Side-chain replacements in a nanobody designed against a HigA family antidote protein

The target was an addiction module antidote protein of the HigA family.

Target sequence: MLPKFRIATHPGAILQAEFLKPMGITQAKLARSLQISLNRVNEMIRGKRGITPESALLLAAYFGNSPEFWMNLQAAHDLSQAREGMRKRPGGAVVRMKGRAGRAHGAD

Starting nanobody, numbered sequentially along the chain: EVQLVESGGGLVQAGGSLRLSCAASGFTVSSYIMDWYRQAPGKQRVVVASIFLMGYTYYSNSVKGRFTISRDNAKNTVYLQMNSLKPEDTAVYYCAATNFDKELGIIKKYWGQGTQVTVSS

A model of the two together, with the target as the first chain:
């Protein structure tokens, strides 16, 4: 079994563990403050919903950090998932950047 | 009164190292999100490293693997160890502290005055 360390932490887990829980901010308070649904907040926290650029802007405005913080966490999470998926492909996931640069589709 | 005082900046040659300090008073550094930001001439102030209340650390892509944030709760101080410095790391570096103010119901952020880091080629 591959260790869970290969999947980067979902940004919603960081939002819960490092922001909401230690600051004593409820999901309902956050939802009201951001003017988004409680379900949207809950799904982000549970890892069922990614952090979109809009959500990153809202979170950054509320917490006083940068939207890039949230987007970089989301990107790291997404890339870790894609890498894990590529490892399960037959023959492994090998991307030959030089061999495919400069080709349009269907260069038969 | 909340105060943050940065120190440790200076002139360093490319490839060198520097350690910044942020001494805090009026609050406990482990009770706040502690950040290092930097602002290069003519550019926006951007975060480079963060240490969160439960100890999670974050680094921007431009400094990941070269910079390390840490905190010393006994000295109430946060550090930024900067290794493999490049000319593009030249900036004023700011310490910042953030938490939720339960009495006011808002997020509050405090800033230090900044310390200059200049990396010569």
């Amino acid at each position: 079994m591959l260790p869970k360390f290969r999947i980067a932490t979902h940004p919603g887990a960081i939002l819960q563990a490092e922001f909401l829980k230690p600051m004593g901010i409820t999901q309902a308070k956050l939802a009201r403050s951001l003017q988004i649904s409680l379900n949207r907040v809950n799904e982000m926290i549970r890892g069922k919903r990614g952090i979109t650029p809009e959500s990153a802007l809202l979170l950054a405005a509320y917490f006083g950090n940068s939207p890039e913080f949230w987007m970089n966490l989301q990107a790291a999470h997404d890339l870790s998932q894609a890498r894990e998926g590529m490892r399960k492909r037959p023959g492994g996931a090998v991307v030959r950047m030089k061999g495919r640069a400069g080709r349009a589709h269907g260069a038969d | 009164e909340v105060q943050l005082v940065e120190s440790g900046g200076g002139l360093v040659q490319a490839g060198g190292s520097l350690r910044l300090s942020c001494a805090a008073s009026g609050f406990t550094v482990s009770s706040y999100i502690m950040d290092w930001y930097r602002q290069a001439p003519g550019k926006q102030r951007v975060v480079v490293a963060s240490i969160f209340l439960m100890g999670y650390t974050y680094y921007s892509n431009s400094v990941k693997g070269r910079f390390t944030i840490s905190r010393d709760n006994a000295k109430n101080t946060v550090y930024l160890q900067m290794n493999s410095l490049k000319p593009e790391d030249t900036a004023v570096y700011y310490c910042a502290a953030t938490n939720f103010d339960k009495e006011l119901g808002i997020i509050k952020k405090y800033w230090g005055q900044g310390t200059q880091v200049t990396v010569s080629s």

All structures and effects on binding described here were computed predictions, not laboratory measurements.

The first design carried F100→W + I107→W in the binder's CDR3. Of the two, the starting nanobody and this variant, the better predicted binder was by far the starting nanobody. F100 had rested against target M23, I25 and K29, and I107 against target Y62 and F63. With two tryptophans, the binder could not be placed reliably. Excess bulk was a plausible cause, although either replacement could have been responsible.

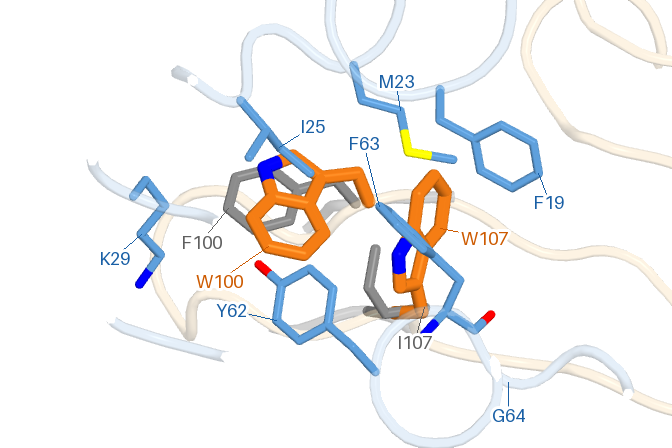
F100→W + I107→W laid onto the earlier pose, with old side chains gray, new ones orange and target residues, including M23, I25, Y62 and F63, blue. These views use one predicted model apiece and draw its polar contacts as dashes; only those that persist from model to model count as bonds in the text.

With T98→L in CDR3, predicted affinity was far lower than that of the running best, still the starting design. The threonine had only grazed target M23 and F63, and the leucine variant yielded no trustworthy complex. There may have been little room for a larger side chain.

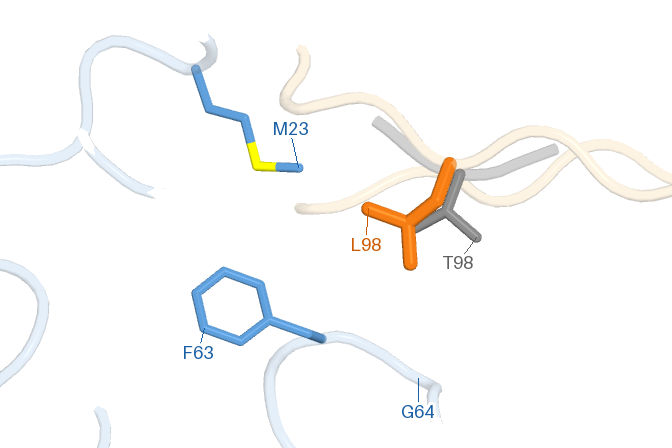
T98→L beside target M23, F63 and G64.

Computationally, the binder carrying Y58→L in CDR2 bound much less favorably than the running best. Y58 had laid its ring against target F69 and hydrogen-bonded to target N72. Leucine offered neither a ring nor a hydroxyl, which probably explained why no dependable binding arrangement emerged.

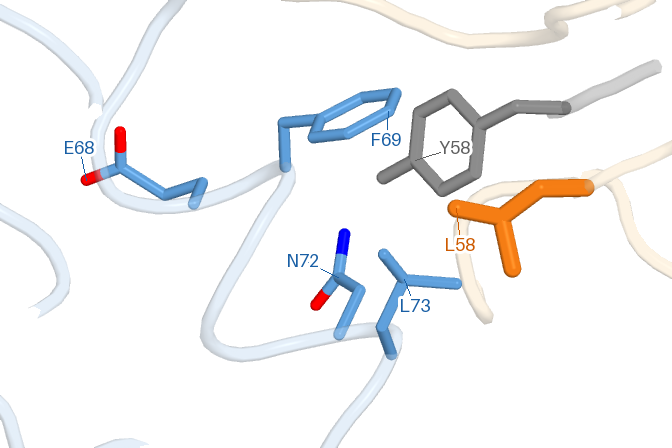
Y58→L beside target E68, F69, N72 and L73.

For N99→E in CDR3, the predicted result was a loss of binding relative to the running best. The asparagine had brushed target M23, while the glutamate made no lasting contact. So small a change in contacts did not explain the loss.

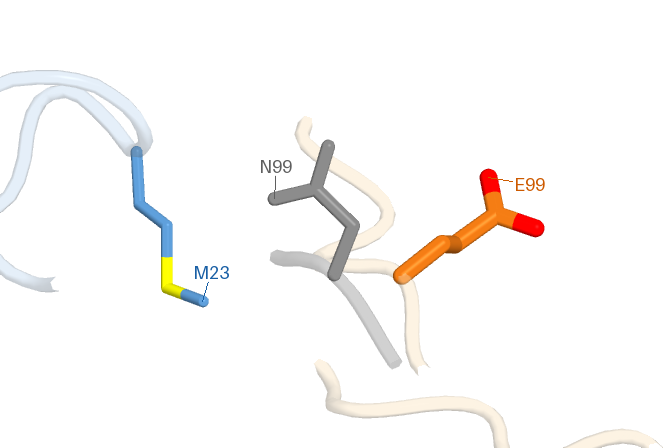
N99→E beside target M23.

Between the running best and the F100→K variant, the variant was predicted to bind better. Lysine kept this CDR3 position against target M23 and I25, gave up the contact with target K29, and added a hydrogen bond to the M23 backbone. The site appeared to suit a side chain with a nonpolar body and a polar tip. F100→K was carried forward.

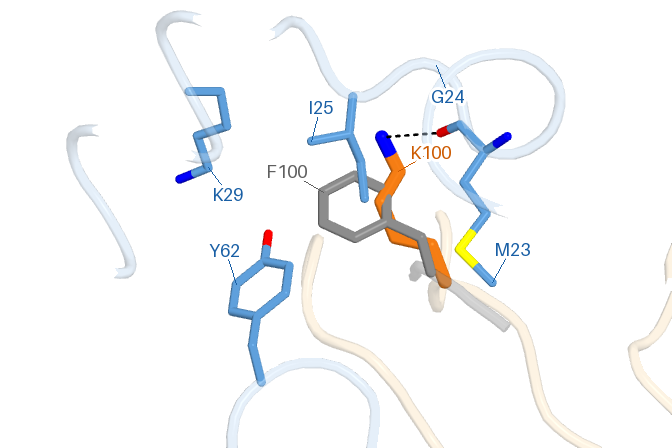
F100→K beside target M23, I25 and K29.

With Y56→F + T57→L in CDR2, modelled affinity was higher than that of the running best. Like the tyrosine, F56 lay against target I14, E18 and L73 and hydrogen-bonded to E18 through its backbone. Neither residue at binder position 57 engaged the target steadily. Elsewhere, binder M54 gained contact with target P22, and binder I33 lost contact with target M23. Removing the hydroxyl may have suited the nonpolar I14 and L73 of the target, but the two replacements were not tested apart. Both were carried forward.

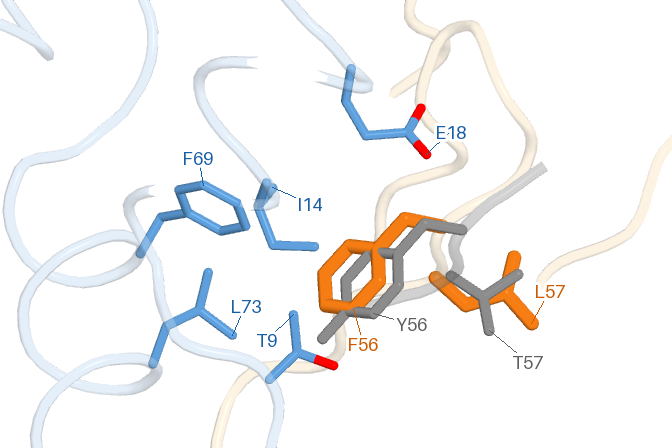
Y56→F + T57→L with target I14, E18 and L73.

In the computation, the binder carrying I107→K in CDR3 bound far more weakly than the running best. The isoleucine had sat against target M23 and F63, whereas lysine found no steady partner. Binder I33 also lost target F19, and binder K100 lost both its hydrogen bond to target M23 and its packing with target I25. A charge on this hydrophobic patch probably unsettled the surrounding interface.

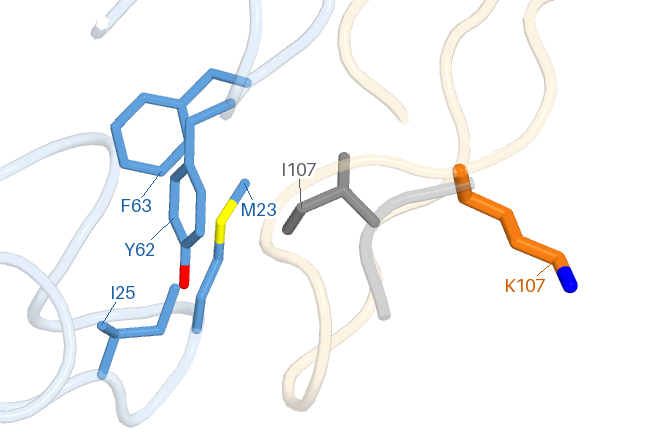
I107→K beside target M23, I25, Y62 and F63.

The replacement F56→R in CDR2 gave a predicted loss of binding against the running best. Arginine still touched target I14 and E18 and added a hydrogen bond to target T9, but the contact with target L73 and the backbone bond to E18 disappeared. The new polar contact apparently did not repay what the ring had provided.

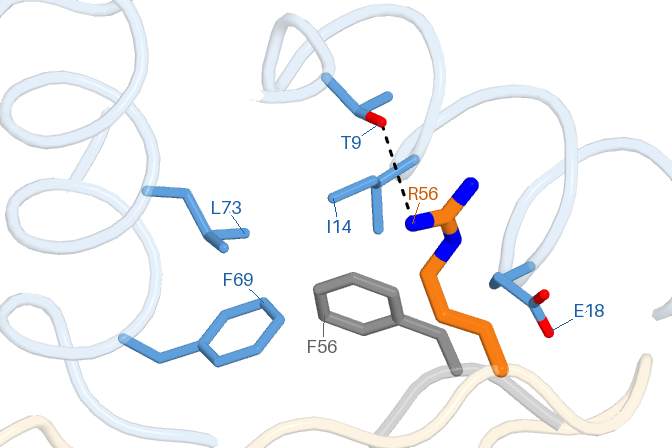
F56→R beside target T9, I14, E18 and L73.

When G55→Y in CDR2 was set against the running best, the prediction strongly favored the running best. The glycine had only skimmed target E18, and the tyrosine variant had no credible placement. Glycine permits backbone angles that other residues resist, so the loop may have needed it to turn around target E18.

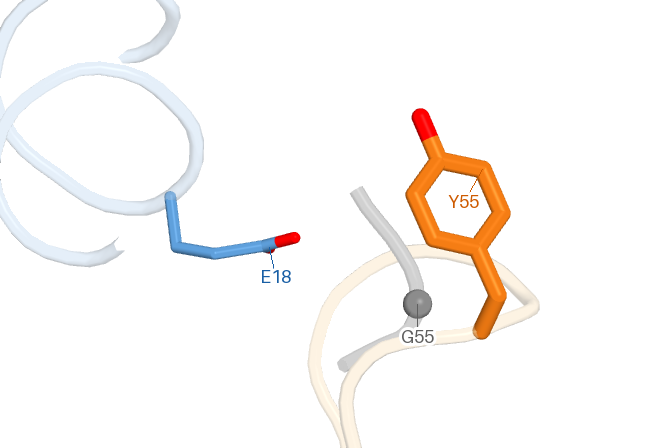
G55→Y laid onto the earlier pose beside target E18.

The expected affinity of I33→L + F52→S, in CDR1 and CDR2 respectively, was far below that of the running best. L33 preserved the contact with target F19. F52 had spanned target E18, F19 and F69, but serine reached only E18. Binder L53 and M54 lost target M23 and P22 respectively, and binder F56 lost its backbone bond to target E18. Removing the ring probably loosened CDR2, though L33 may also have contributed.

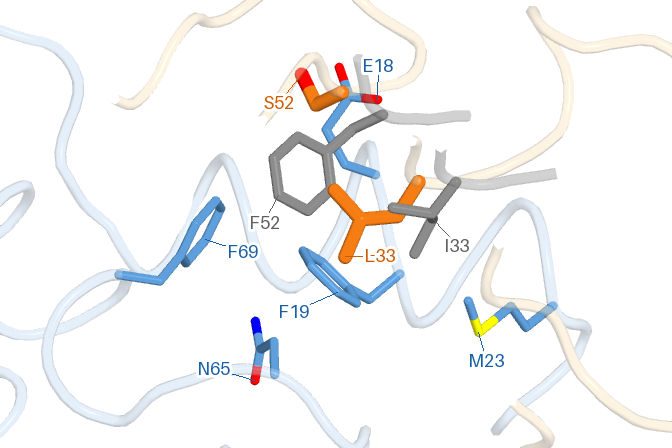
I33→L + F52→S with target E18, F19, M23 and F69.

As modelled, the binder carrying L53→P in CDR2 bound more favorably than the running best. Leucine had touched target P22 and M23 and made a backbone hydrogen bond to target E18. Proline, which has no backbone NH, kept only the P22 contact. Binder M54 also lost target P22, and binder I107 lost target M23. These losses did not explain the gain, although proline may have stiffened the loop in a useful shape. L53→P was carried forward.

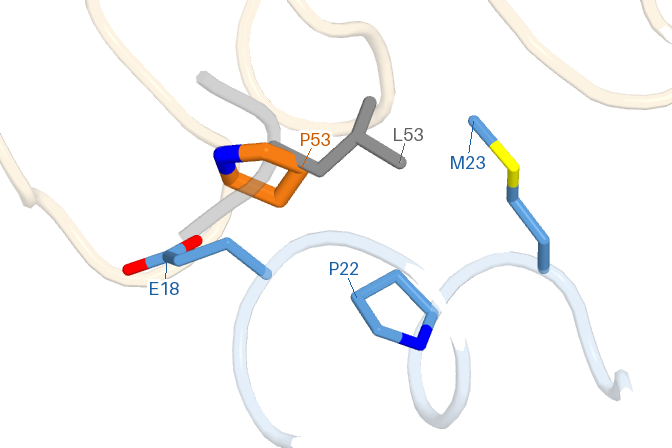
L53→P beside target E18, P22 and M23.

For F52→H + G55→R in CDR2, the computed result was a large loss relative to the running best. F52 had covered target E18, F19 and F69, and the G55 backbone by now hydrogen-bonded to target E18. The variant's position on the target was uncertain. A more polar ring, the loss of glycine's flexibility, or both could have been the cause.

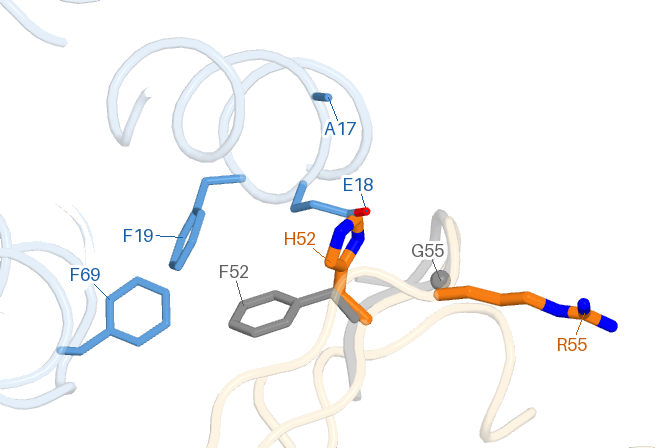
F52→H + G55→R laid onto the earlier pose with target E18, F19 and F69.

Of the running best and the CDR1 variant I33→F, the better predicted binder was the running best. Phenylalanine met target F19 and M23 just as isoleucine had, and binder I107 gained contact with target M23. The contacts offered no clear explanation, though the ring may have fitted less comfortably.

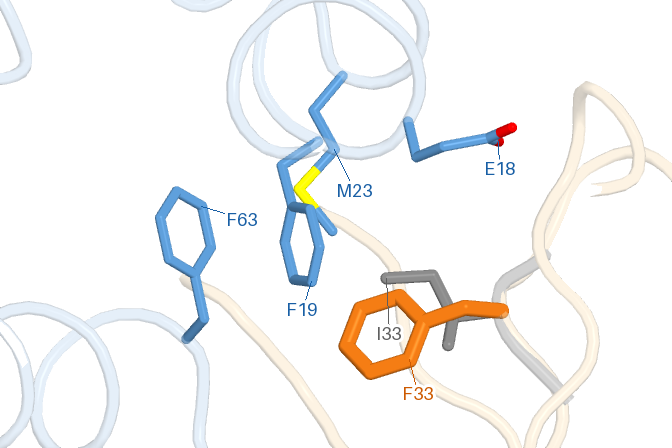
I33→F beside target F19, M23 and F63.

With G55→V + F56→I in CDR2, predicted affinity fell far below that of the running best. V55 lost the glycine's backbone hydrogen bond to target E18 and scarcely reached that residue. I56 kept its own backbone bond and its packing with target I14 and E18, but lacked the ring's contact with target L73. Two beta-branched residues may have strained the turn, and their separate effects were unknown.

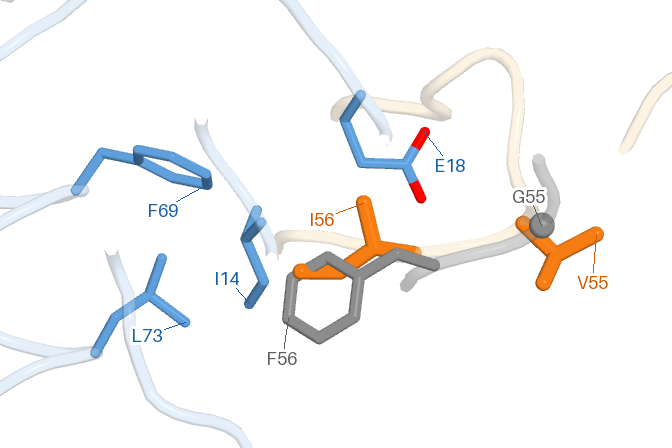
G55→V + F56→I with target I14, E18 and L73.

Computationally, the design with F52→K + F56→I bound much less well than the running best. The two CDR2 rings had together covered target I14, E18, F19, F69 and L73, and without them no convincing complex formed. This largely hydrophobic surface probably suited the rings better than a charged chain and a shorter aliphatic one.

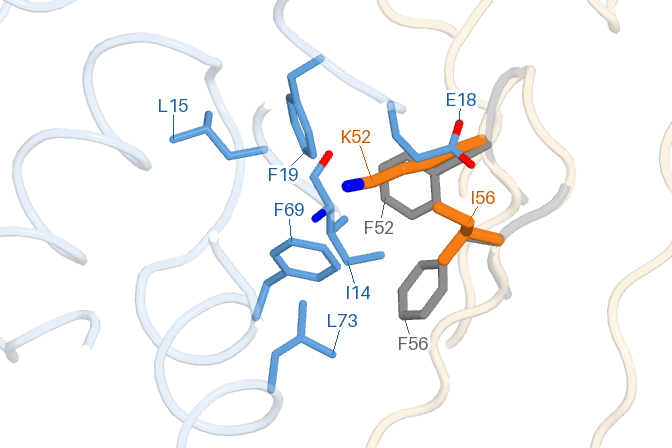
F52→K + F56→I laid onto the earlier pose with target I14, E18, F19, F69 and L73.

The pair I33→M + T98→F, in CDR1 and CDR3, brought a large predicted loss against the running best. M33 retained target F19 and M23. F98 pressed on target M23, which threonine had only grazed, and binder I107 also gained contact there, but binder K100 lost its hydrogen bond to that residue's backbone. Crowding at position 98 would be consistent with T98→L, although methionine's share could not be separated.

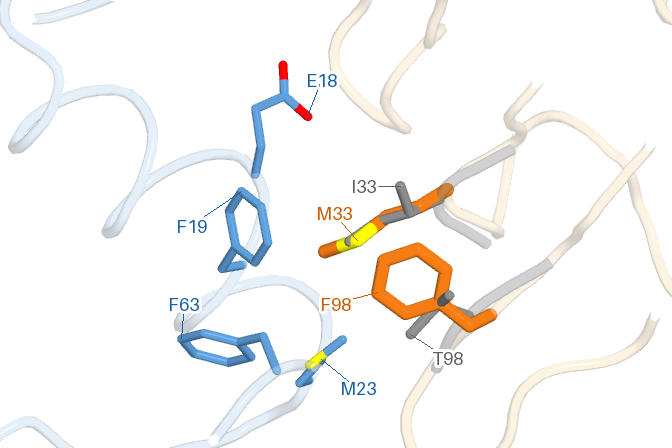
I33→M + T98→F with target F19, M23 and F63.

Between the running best and Y32→F + K100→Y, neither was clearly the better predicted binder. Position 32 in CDR1 made no steady contact with either ring. Y100 kept target M23 and I25 and added target K29 but lacked lysine's hydrogen bond, while binder I107 gained target M23. The added packing may have offset the missing bond. Neither replacement was carried forward.

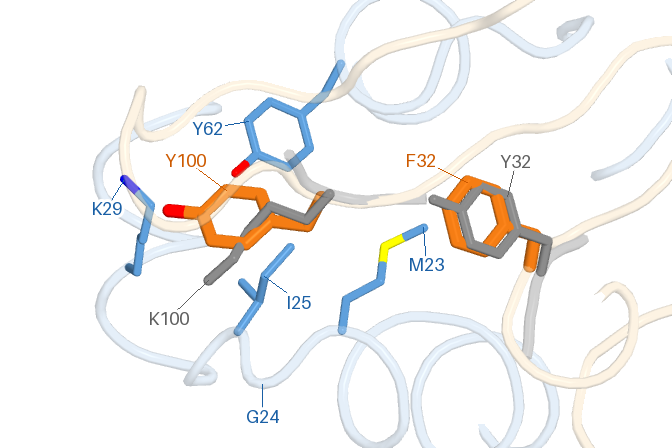
Y32→F + K100→Y with target M23, I25 and K29.

The modelled affinity of P53→G + F56→G in CDR2 was much lower than that of the running best. Proline's contact with target P22 vanished, as did the ring's packing with target I14, E18 and L73 and the backbone bond from position 56. Both glycines merely brushed target E18. New packing between binder K109 and target G64 apparently could not compensate for a barer and probably more flexible loop.

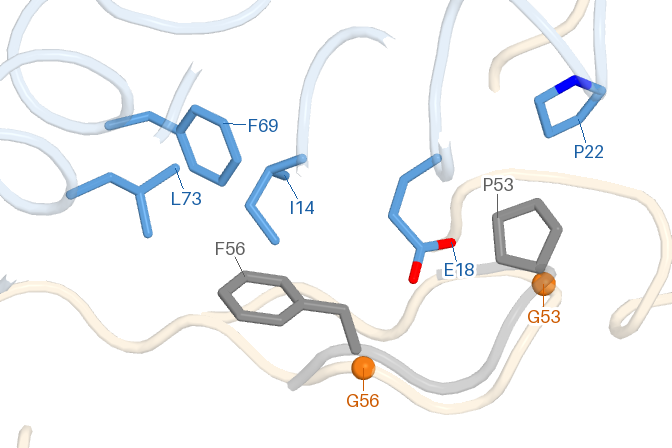
P53→G + F56→G with target I14, E18, P22 and L73.

In the prediction, the binder carrying Y58→K in CDR2 bound far less favorably than the running best. Tyrosine had engaged target F69 and N72, whereas the lysine variant could not be positioned with confidence. Since both nonpolar leucine and hydrogen-bonding lysine fared badly, the site seemed to need the ring, perhaps together with its hydroxyl.

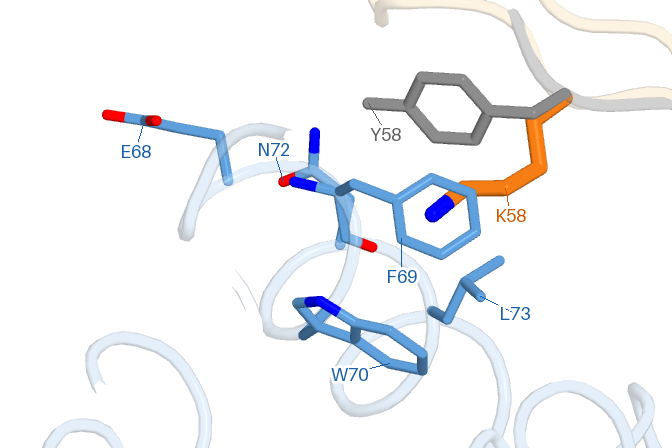
Y58→K laid onto the earlier pose beside target E68, F69 and N72.

The best design overall carried L53→P + Y56→F + T57→L + F100→K. It was predicted to bind far better than the starting nanobody, and its interface was modelled with confidence.

Final sequence: EVQLVESGGGLVQAGGSLRLSCAASGFTVSSYIMDWYRQAPGKQRVVVASIFPMGFLYYSNSVKGRFTISRDNAKNTVYLQMNSLKPEDTAVYYCAATNKDKELGIIKKYWGQGTQVTVSS

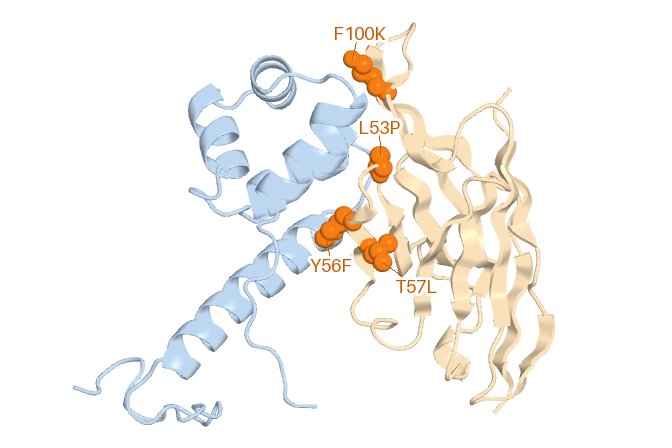
The whole final complex, with the target pale blue, the binder pale orange and the side chains that differ from the start as orange spheres.

The predictions favored a binder whose CDR2 presented three aromatic side chains to the target's helices: F52 against target E18, F19 and F69, F56 against target I14, E18 and L73, and Y58 against target F69 with a hydrogen bond to target N72. Within that loop they favored proline at 53, resting on target P22, and glycine at 55, with the backbones of binder M54, G55 and F56 all hydrogen-bonding to target E18. Binder L57 arrived together with F56, so its own value remained unknown.

Outside CDR2, the predictions favored isoleucine at binder position 33, against target F19 and M23, and at 107, against target Y62 and F63. Binder position 100 suited lysine, which packed with target M23 and I25 and bonded to the M23 backbone, though tyrosine did about as well alongside Y32→F. Binder K109 bonded to the backbone of target G64 and was never varied. Single replacements argued against leucine or lysine at 58, positive charge at 56 or 107, glutamate at 99, and added bulk at 33, 55 or 98. Every design that gave up F52 was also predicted to bind far worse, although each carried a second replacement.